# Minibinder edits at the surface of a *Bradyrhizobium* cofactor biosynthesis protein

A cysteine at the very end of the target chain marks this site, along with a loop phenylalanine and several histidines. The target is a dinitrogenase iron-molybdenum cofactor biosynthesis domain-containing protein from *Bradyrhizobium*, possibly a single domain of it. None of the binders was made or assayed, so all structures and binding effects are computed predictions.

Target sequence: MKIDSTTFGTITIDGKTYEHDVVVRLSGEIVKRKKKLSKKLHGTSHVLSEDEARFLFERGCDQVVIGSGQMGNVHLSPEAEAYFERKGCEVLLKPTPEAIQMFNRSRARRIGLFHVTC

Starting binder, 92 residues: DSDRERERRRQMEEFMEFAEKHMNAMFAYYEENRGDMSKEERRRFFRLMAEELEENMEAFERKFGPGDEELYPRFARMFEKLFERLERMMSQ

Predicted starting complex, target first:
């Protein structure tokens, strides 16, 4: 599978354009990001909560690639960072245009979370 | 003022700062990129900005409610200014 491109508010994967934040599972399945898991705890989807990190993680995941938005404003809460560390899952966090390239180049068993706005 | 009230006010101020910073980042993105945006991209951008602003306002009201007579008017004024700025940009 290949992440083709991103624009403000969009991401195109295997020729299909999504107009919302997406999660790419280990299987390659594309699902909608559950922003409410972070908004409920932190008041914003730009601080990734532990609850959202638990939703993202899958057994066997070595790496999570996070597209932090076109301006790079998403970051992990300390609890989310600790969660991935305890799971032995490396976090790669970059602005979304860079993150999709990292995701495509990675040979690890990885998941992706891509924020498509700021 | 109890310690609990002081902490709640700090949380309200942090929420306001984050929301304003995020919206300002969206404004900056538009100013830097508008020359390369199609009509469709601009319409999508403004729709998404409006949605985000409304979601932030609703989240603030849900989390803090109308219980703080000193900070709530400041928060409402901040959102009013952000909406006014958005409207001006949309009319360009």
């Amino acid at each position: 599978m290949k992440i083709d491109s991103t624009t403000f508010g969009t991401i195109t994967i295997d020729g299909k354009t999504y107009e919302h934040d997406v999660v790419v599972r280990l299987s390659g399945e594309i699902v909608k990001r559950k922003k409410k898991l972070s908004k409920k705890l932190h008041g914003t989807s730009h601080v990734l909560s532990e609850d959202e990190a638990r939703f993202l993680f899958e057994r066997g995941c070595d790496q999570v690639v996070i597209g932090s938005g076109q301006m790079g404003n998403v970051h992990l809460s300390p609890e989310a960072e600790a969660y991935f560390e305890r799971k032995g899952c490396e976090v790669l966090l970059k602005p979304t245009p860079e993150a999709i390239q990292m995701f495509n180049r990675s040979r690890a068993r990885r998941i992706g979370l891509f924020h498509v706005t700021c | 003022d109890s310690d609990r009230e002081r902490e709640r006010r700090r949380q309200m101020e942090e929420f306001m700062e984050f929301a304003e910073k995020h919206m300002n980042a969206m404004f900056a993105y538009y100013e830097e990129n508008r020359g390369d945006m199609s009509k469709e991209e601009r319409r999508r951008f403004f729709r998404l900005m409006a949605e985000e602003l409304e979601e932030n306002m609703e989240a603030f009201e849900r989390k803090f409610g109308p219980g703080d007579e000193e900070l709530y008017p400041r928060f409402a004024r901040m959102f009013e200014k952000l909406f006014e700025r958005l409207e001006r940009m949309m009319s360009q």

The binder meets the target through helices 1 and 2. Each trial is compared with the template, meaning the best design up to that point. All edits are to the binder.

## The outer helix and the contacts with Phe8, Gly43 and Lys39

Trial 1 makes Tyr72Gln in helix 3, where the tyrosine has no lasting contact with the target. The edit is predicted to be tolerated. Glutamine also stays clear of the target, which probably explains the indifference, and the template is unchanged.

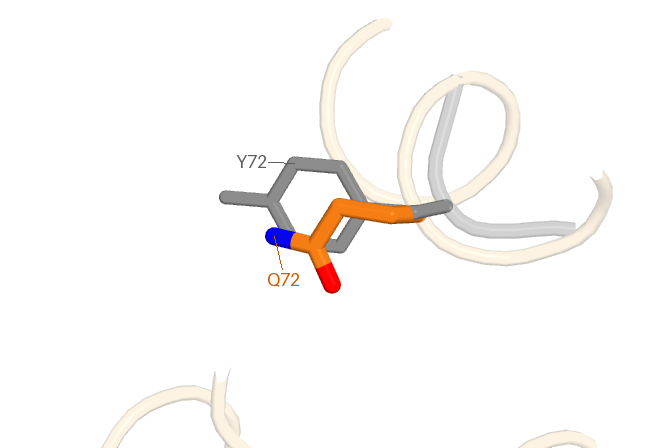
Tyr72Gln, with the old side chain in gray and the new one in orange; target residues, blue in these close-ups, are too distant to appear here. In every panel, a dashed line is a polar contact in that particular model; the text goes by what most predictions agree on, which may be fewer bonds.

Trial 2 combines Tyr29Gln + Phe45Leu + Glu55Asn. In helix 1, Tyr29 lies against the target's Phe8, Gln70, Met71 and Cys118. In helix 2, Phe45 rests on Phe8 and Glu55 forms a salt bridge with the target's Lys39. Predicted affinity is lower, and the variant cannot be placed reliably on the target. Removing two aromatic rings and a charge pair could account for this, but their shares cannot be separated.

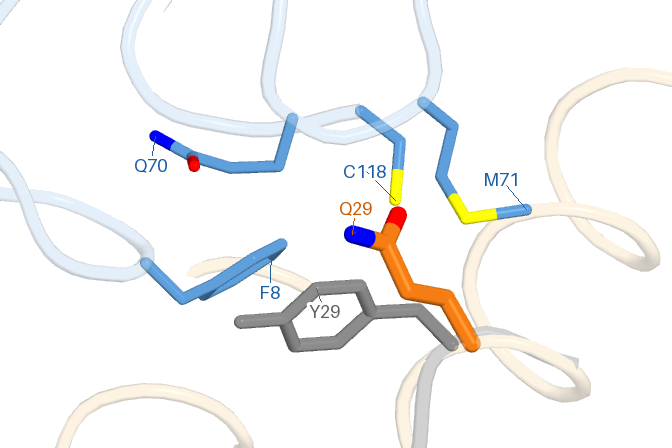
Tyr29Gln, with the variant overlaid on the earlier pose, beside target Phe8, Gln70, Met71 and Cys118.

Trial 3 makes Phe15His in helix 1, replacing a ring that covers the target's Gly43. Predicted binding is essentially unchanged, and the edit is not kept. Histidine still covers Gly43 and also reaches the target's His42. A glycine leaves its backbone exposed, and either flat ring seems able to lie on it.

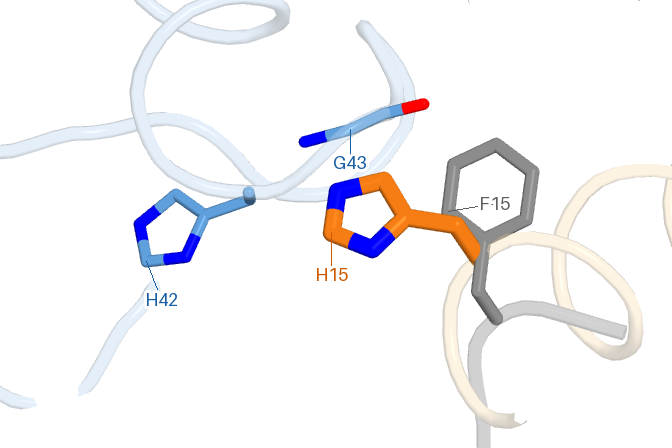
Phe15His beside target His42 and Gly43.

Trial 4 combines Phe18Gln + Phe45Lys + Glu55Val. Phe18, in helix 1, touches the target's Thr44, while Phe45 and Glu55 meet Phe8 and Lys39 as before. The variant is a poorer predicted binder, with no dependable pose. Lysine is an unlikely partner for a nonpolar ring and valine cannot form a salt bridge, although no single edit can be blamed.

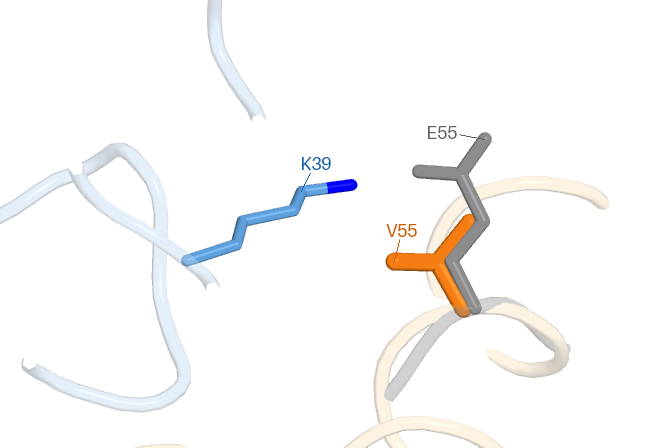
Glu55Val, with the variant overlaid on the earlier pose, beside target Lys39.

## The Met71–His75 loop and the surrounding surface

Trial 5 combines His22Val + Ala25Asp + Gly67Lys. In helix 1, His22 hydrogen-bonds to the target's His46 and lies against both it and Cys118, while Ala25 only grazes Met71, Asn73 and Cys118. Gly67 sits in a binder loop without steady target contact. The result is a large predicted gain, and this variant becomes the template.

Val22 now fits against His46 and Asn73, and Asp25 rests on Met71 while hydrogen-bonding to Asn73. The binder's Lys21 also bonds to Asn73, and its Phe18 leaves Thr44 for Asn73 and His75. Lys67 does not engage the target. Helix 1 probably benefits from settling around Asn73, whose amide can both donate and accept hydrogen bonds, but the credit belongs to the edits as a group.

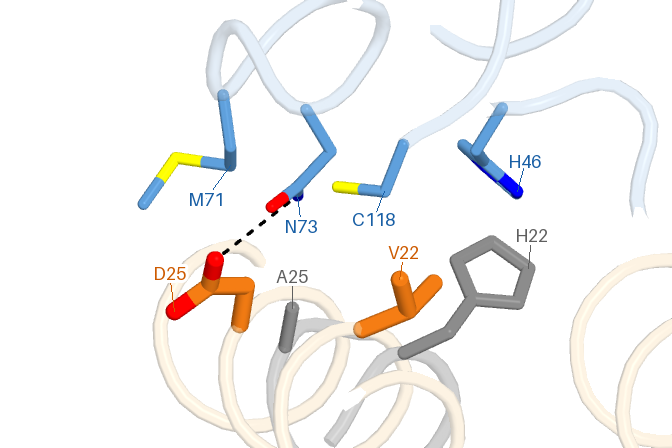
His22Val + Ala25Asp beside target His46, Met71, Asn73 and Cys118.

Trial 6 combines Tyr29Phe + Leu48Val + Glu52Val. Tyr29 touches the target's Phe8, Gln70 and Met71. In helix 2, Leu48 lies on Phe8 and Glu52 brushes His46. The set is predicted to be tolerated, and the template stays.

Phe29 keeps Phe8 and Met71 but loses Gln70, Val48 adds Thr117, and Val52 just reaches Cys118. Elsewhere in the binder, Val22 gains Cys118, Met26 gains Met71, and Arg44 loses Thr10. Small gains and losses may be cancelling.

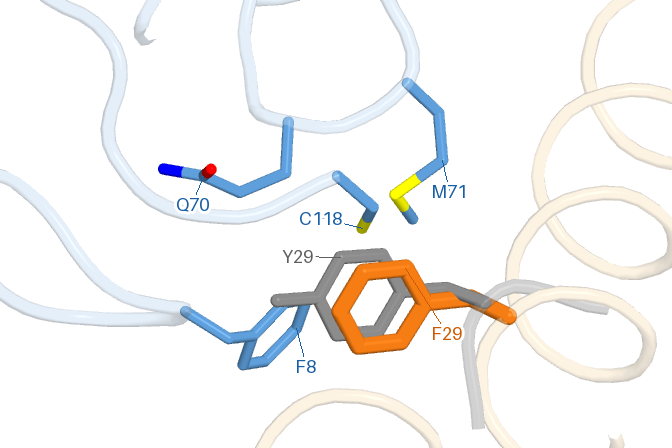
Tyr29Phe beside target Phe8, Gln70, Met71 and Cys118.

Trial 7 combines Phe45Val + Asn56His + Lys63Leu, all in helix 2. Phe45 rests on the target's Phe8, Asn56 has no steady partner, and Lys63 skims Leu41. The variant is inferior by the score.

Val45 still touches Phe8, His56 grazes Thr44 and His46, and Leu63 grazes His42 and Gly43. The binder's Arg62 gains a hydrogen bond to the Lys39 backbone, while Tyr29 loses Gln70 and Arg44 loses Thr10. The smaller side chain against Phe8 is a plausible cause, though this trial does not isolate it.

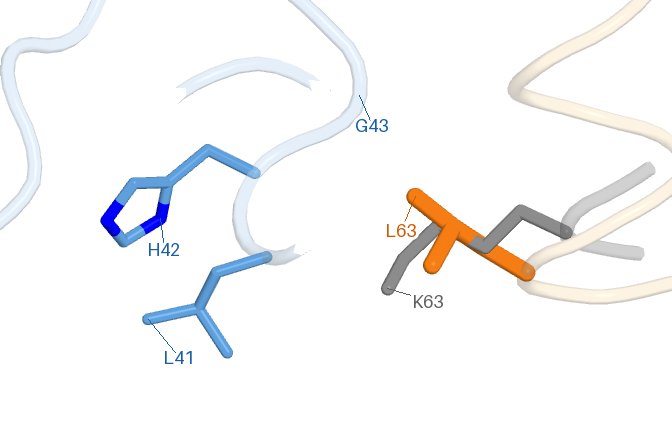
Lys63Leu beside target Leu41, His42 and Gly43.

Trial 8 makes Glu84Ala in helix 3, at a position that does not engage the target. There is no clear predicted gain or loss, and the edit is dropped. Alanine makes no contact either. The binder's Arg44 picks up Gly9 and its Phe15 loses Gly43, distant shifts that may simply be variation between models.

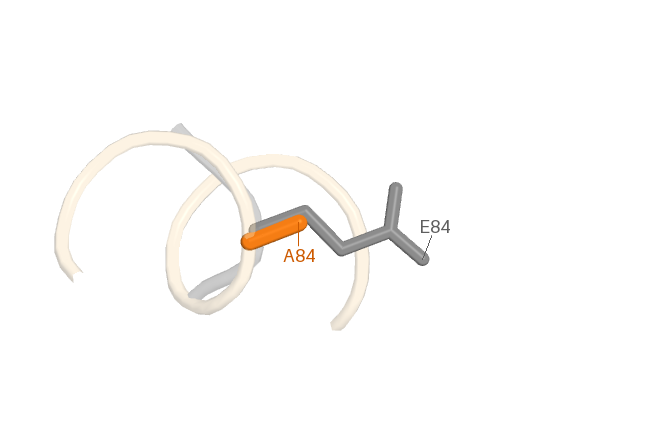
Glu84Ala, with no target residue near enough to be drawn.

Trial 9 combines Phe18Gln + Asp25Leu + Phe45Tyr. Phe18 now lies on the target's His46, Asn73 and His75, Asp25 touches Met71 and bonds to Asn73, and Phe45 meets Phe8. Predicted affinity is far lower, and no reliable pose emerges. Glutamine gives up an aromatic surface, leucine cannot make the side-chain hydrogen bond, and tyrosine brings a hydroxyl to a nonpolar contact. Any of these could contribute.

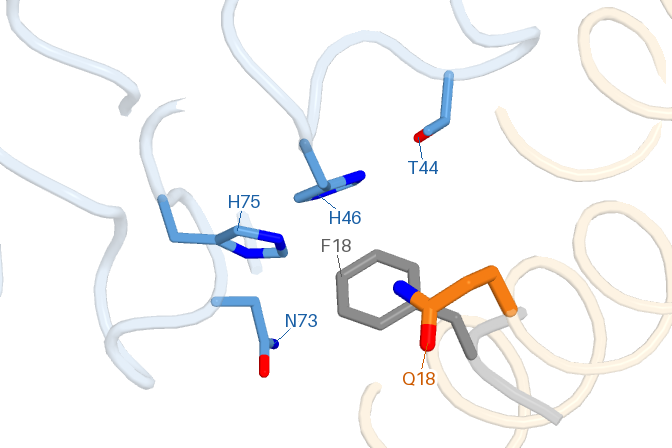
Phe18Gln near target Thr44, His46, Asn73 and His75.

## The target's C terminus and Phe8 loop

Trial 10 makes Leu48Val alone, shortening a helix 2 side chain that lies on the target's Phe8. The edit is predicted to be advantageous and enters the template.

Val48 keeps Phe8 and adds Thr117. The binder's Val22 and Glu52 close onto Cys118 and Met26 onto Met71, while Tyr29 loses Gln70 and Arg44 loses Thr10. In this setting, the shorter side chain may let the target's C terminus sit closer to the helices. The result also suggests that the other edits of trial 6 together offset a benefit.

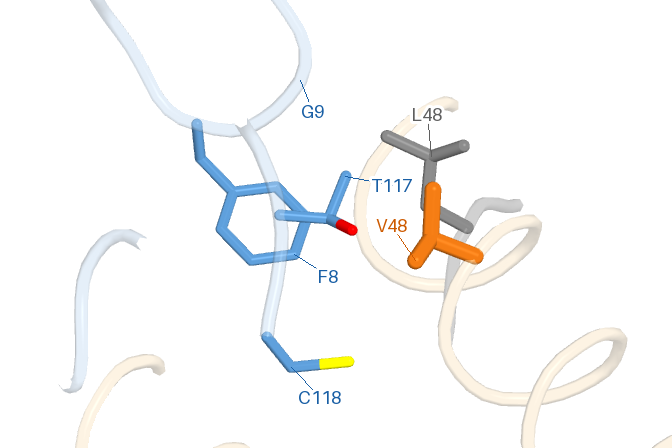
Leu48Val beside target Phe8, Gly9, Thr117 and Cys118.

Trial 11 combines Glu52Ala + Glu55Tyr in helix 2, where Glu52 lies against the target's Cys118 and Glu55 pairs with Lys39. The predicted loss is large, and the variant's position on the target is uncertain. Alanine probably falls short of Cys118, and tyrosine has no negative charge to offer Lys39. Every variant lacking Glu55 so far has lost its pose, but always with other edits present.

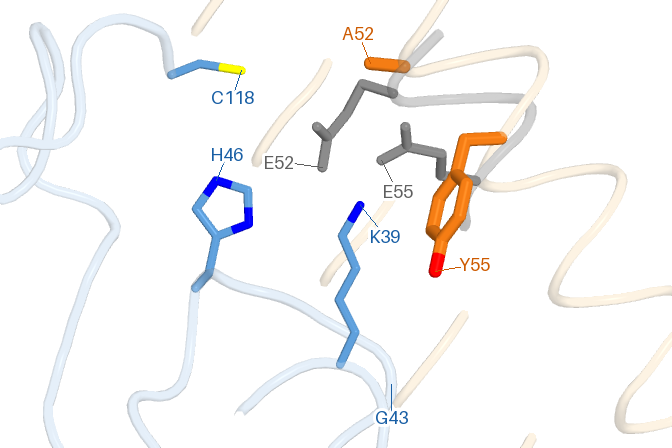
Glu52Ala + Glu55Tyr near target Lys39, Gly43, His46 and Cys118.

Trial 12 reverses two charges with Lys21Glu + Glu52Lys. Lys21, in helix 1, hydrogen-bonds to the target's Asn73, and Glu52 touches Cys118. The variant is a much poorer predicted binder. Glu21 has no steady contact, whereas Lys52 lies against His46 and Cys118. The cost may come from the missing bond to Asn73, from a positive charge placed near His46, or from both.

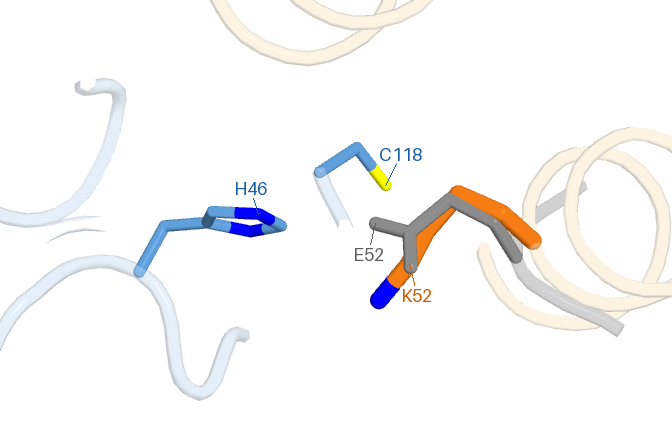
Glu52Lys beside target His46 and Cys118.

Trial 13 makes Arg44Gln in helix 2, where the arginine lightly touches the target's Phe8, Gly9, Thr10 and Glu19. The edit is predicted to be damaging. Glutamine brushes only Phe8 and Gly9. Arginine's reach and its attraction to the acidic Glu19 probably matter more than such faint contacts suggest.

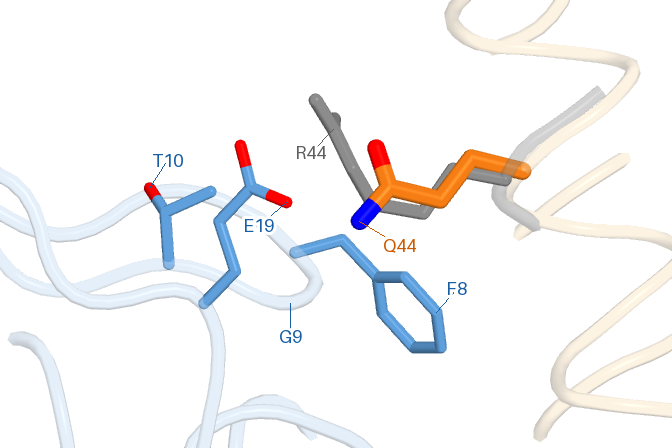
Arg44Gln near target Phe8, Gly9, Thr10 and Glu19.

## Side chains facing Asn73, His46 and Cys118

Trial 14 makes Asp25Ser, at the helix 1 position that rests on the target's Met71 and bonds to Asn73. Predicted affinity holds about level, and the template keeps aspartate. Serine preserves both interactions, which suggests that a small hydrogen-bonding group is enough and the negative charge is dispensable.

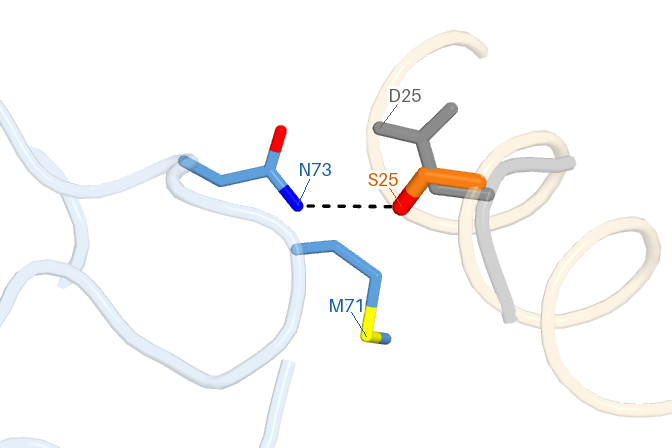
Asp25Ser beside target Met71 and Asn73.

Trial 15 makes Glu52Gln, neutralizing the helix 2 residue that lies against the target's Cys118. The edit is predicted to be tolerated but is not adopted. Glutamine has nearly the same shape and keeps the contact, so a negative charge seems unnecessary here too. Loss of that charge alone is therefore unlikely to explain trial 11 or 12.

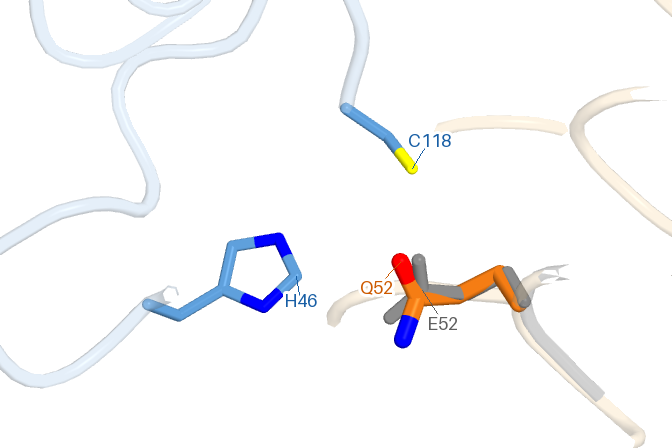
Glu52Gln near target His46 and Cys118.

Trial 16 makes Phe18Met in helix 1, replacing the ring that lies on the target's His46, Asn73 and His75. The variant is about equal by the score, and phenylalanine stays. Methionine keeps His46 and trades the other partners for Thr44. A flexible nonpolar chain can apparently stand in for the ring on this surface.

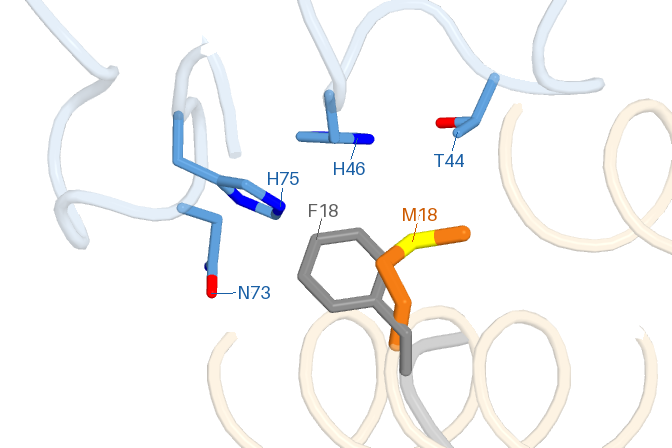
Phe18Met near target Thr44, His46, Asn73 and His75.

## The Phe8 patch and the Lys39–Gly43 segment

Trial 17 combines Met26Ser + Lys63Leu. Met26, in helix 1, lies against the target's Phe8, Met71 and Cys118, while Lys63, in helix 2, skims Leu41. Predicted affinity is higher, and both edits join the template.

Ser26 only grazes Met71 and Cys118, and the binder's Met49 now rests on Cys118, perhaps using the vacated space. Leu63 lightly touches the target from Lys40 to Gly43, and the binder's Arg62 hydrogen-bonds to the backbone of Lys39 and Lys40. The bond to Lys39 also accompanied Leu63 in trial 7, so removing a positive charge may ease the approach to this lysine-rich segment. Neither edit is tried alone, which leaves the source of the gain open.

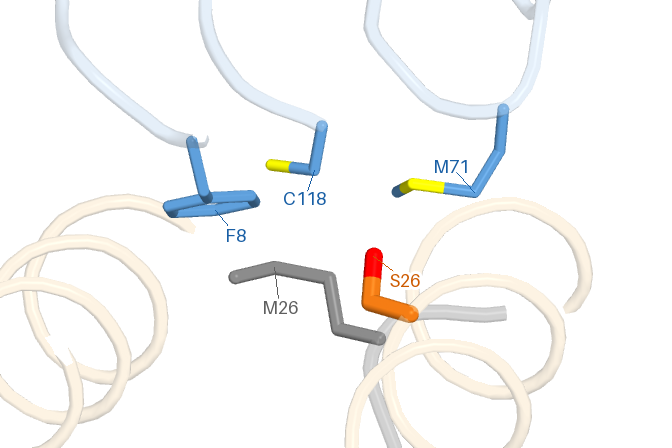
Met26Ser near target Phe8, Met71 and Cys118.

Trial 18 makes Phe45Val alone, removing the helix 2 ring that rests on the target's Phe8. The outcome is a predicted loss. Valine still touches Phe8, but the binder's Met49 leaves Cys118 and its Arg44 loses the salt bridge that it makes with Glu19 in the current template. The larger ring probably both covers Phe8 and positions its neighbors. This edit may also account for the loss in trial 7.

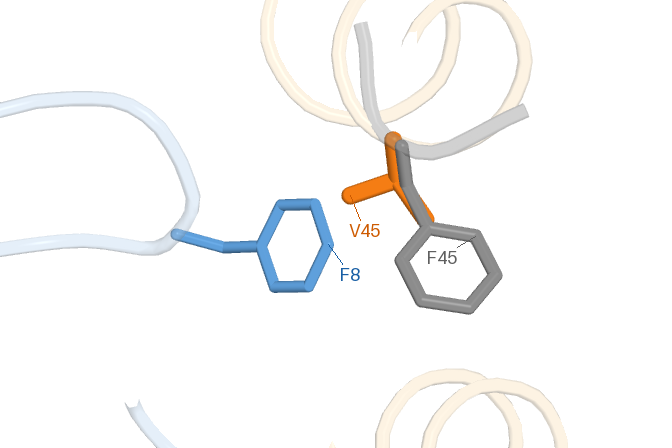
Phe45Val beside target Phe8.

Trial 19 makes Val48Leu, restoring the original residue where valine touches the target's Phe8 and Thr117. The edit is predicted to be tolerated, and the template retains valine. Leucine keeps Phe8 and loses Thr117, while the binder's Met49 gains Phe8. The advantage of valine in trial 10 thus seems to depend on its surroundings, possibly because Ser26 now leaves more room.

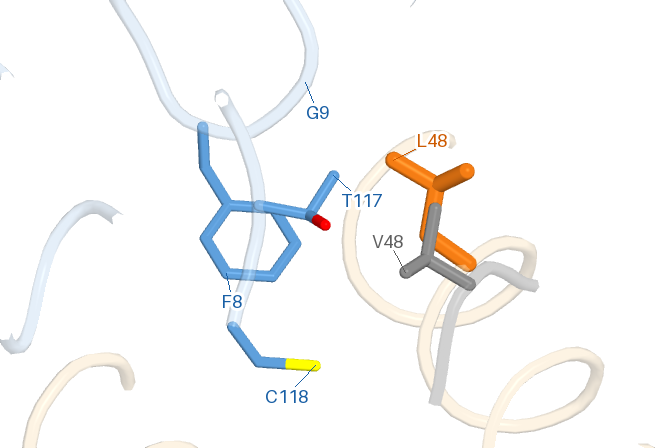
Val48Leu near target Phe8, Gly9, Thr117 and Cys118.

## The complete interface

The best design is the template from trial 17, carrying His22Val + Ala25Asp + Met26Ser + Leu48Val + Lys63Leu + Gly67Lys. It is a far better predicted binder than the starting design, and its interface is modelled with confidence.

Final binder: DSDRERERRRQMEEFMEFAEKVMNDSFAYYEENRGDMSKEERRRFFRVMAEELEENMEAFERLFGPKDEELYPRFARMFEKLFERLERMMSQ

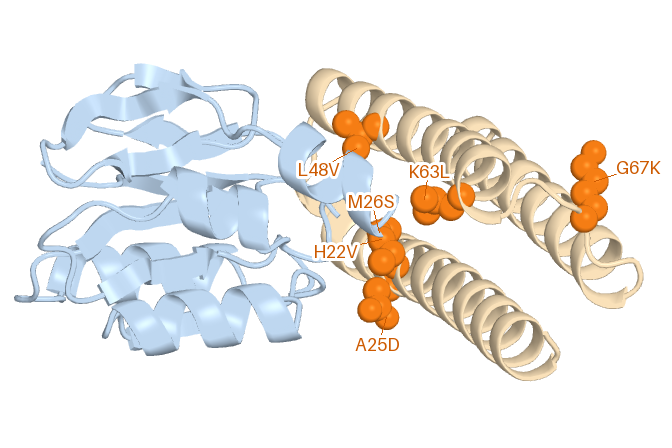
The final complex, with the target in pale blue, the binder in pale orange and the side chains that differ from the start as orange spheres.

The predictions favor nonpolar cover for the target's Phe8, supplied by the binder's Tyr29, Phe45 and Val48. Phenylalanine is preferred to valine at position 45, while position 48 accepts valine or leucine in the final setting. Around the target's Cys118, the favored arrangement has compact residues at binder positions 22 and 26, with Met49 and either glutamate or glutamine at 52 making contact.

At the target's Asn73, the models favor hydrogen-bonding partners: Lys21, and aspartate or serine at position 25. Phenylalanine or methionine at binder position 18 suits the surface by His46, and either phenylalanine or histidine at 15 covers Gly43. At the margins, the favored design sets Arg44 opposite the target's Glu19, Glu55 opposite Lys39, and Arg62 against the backbone of Lys39 and Lys40, with Leu63 alongside.

The clearest edits to avoid are Phe45Val and Arg44Gln, each predicted to be damaging alone. Replacing Glu55, reversing the charges at 21 and 52, and placing glutamine at 18 or leucine at 25 are also disfavored, though only on the evidence of combined edits. The helix 3 positions tried lie away from the target and offer no predicted benefit.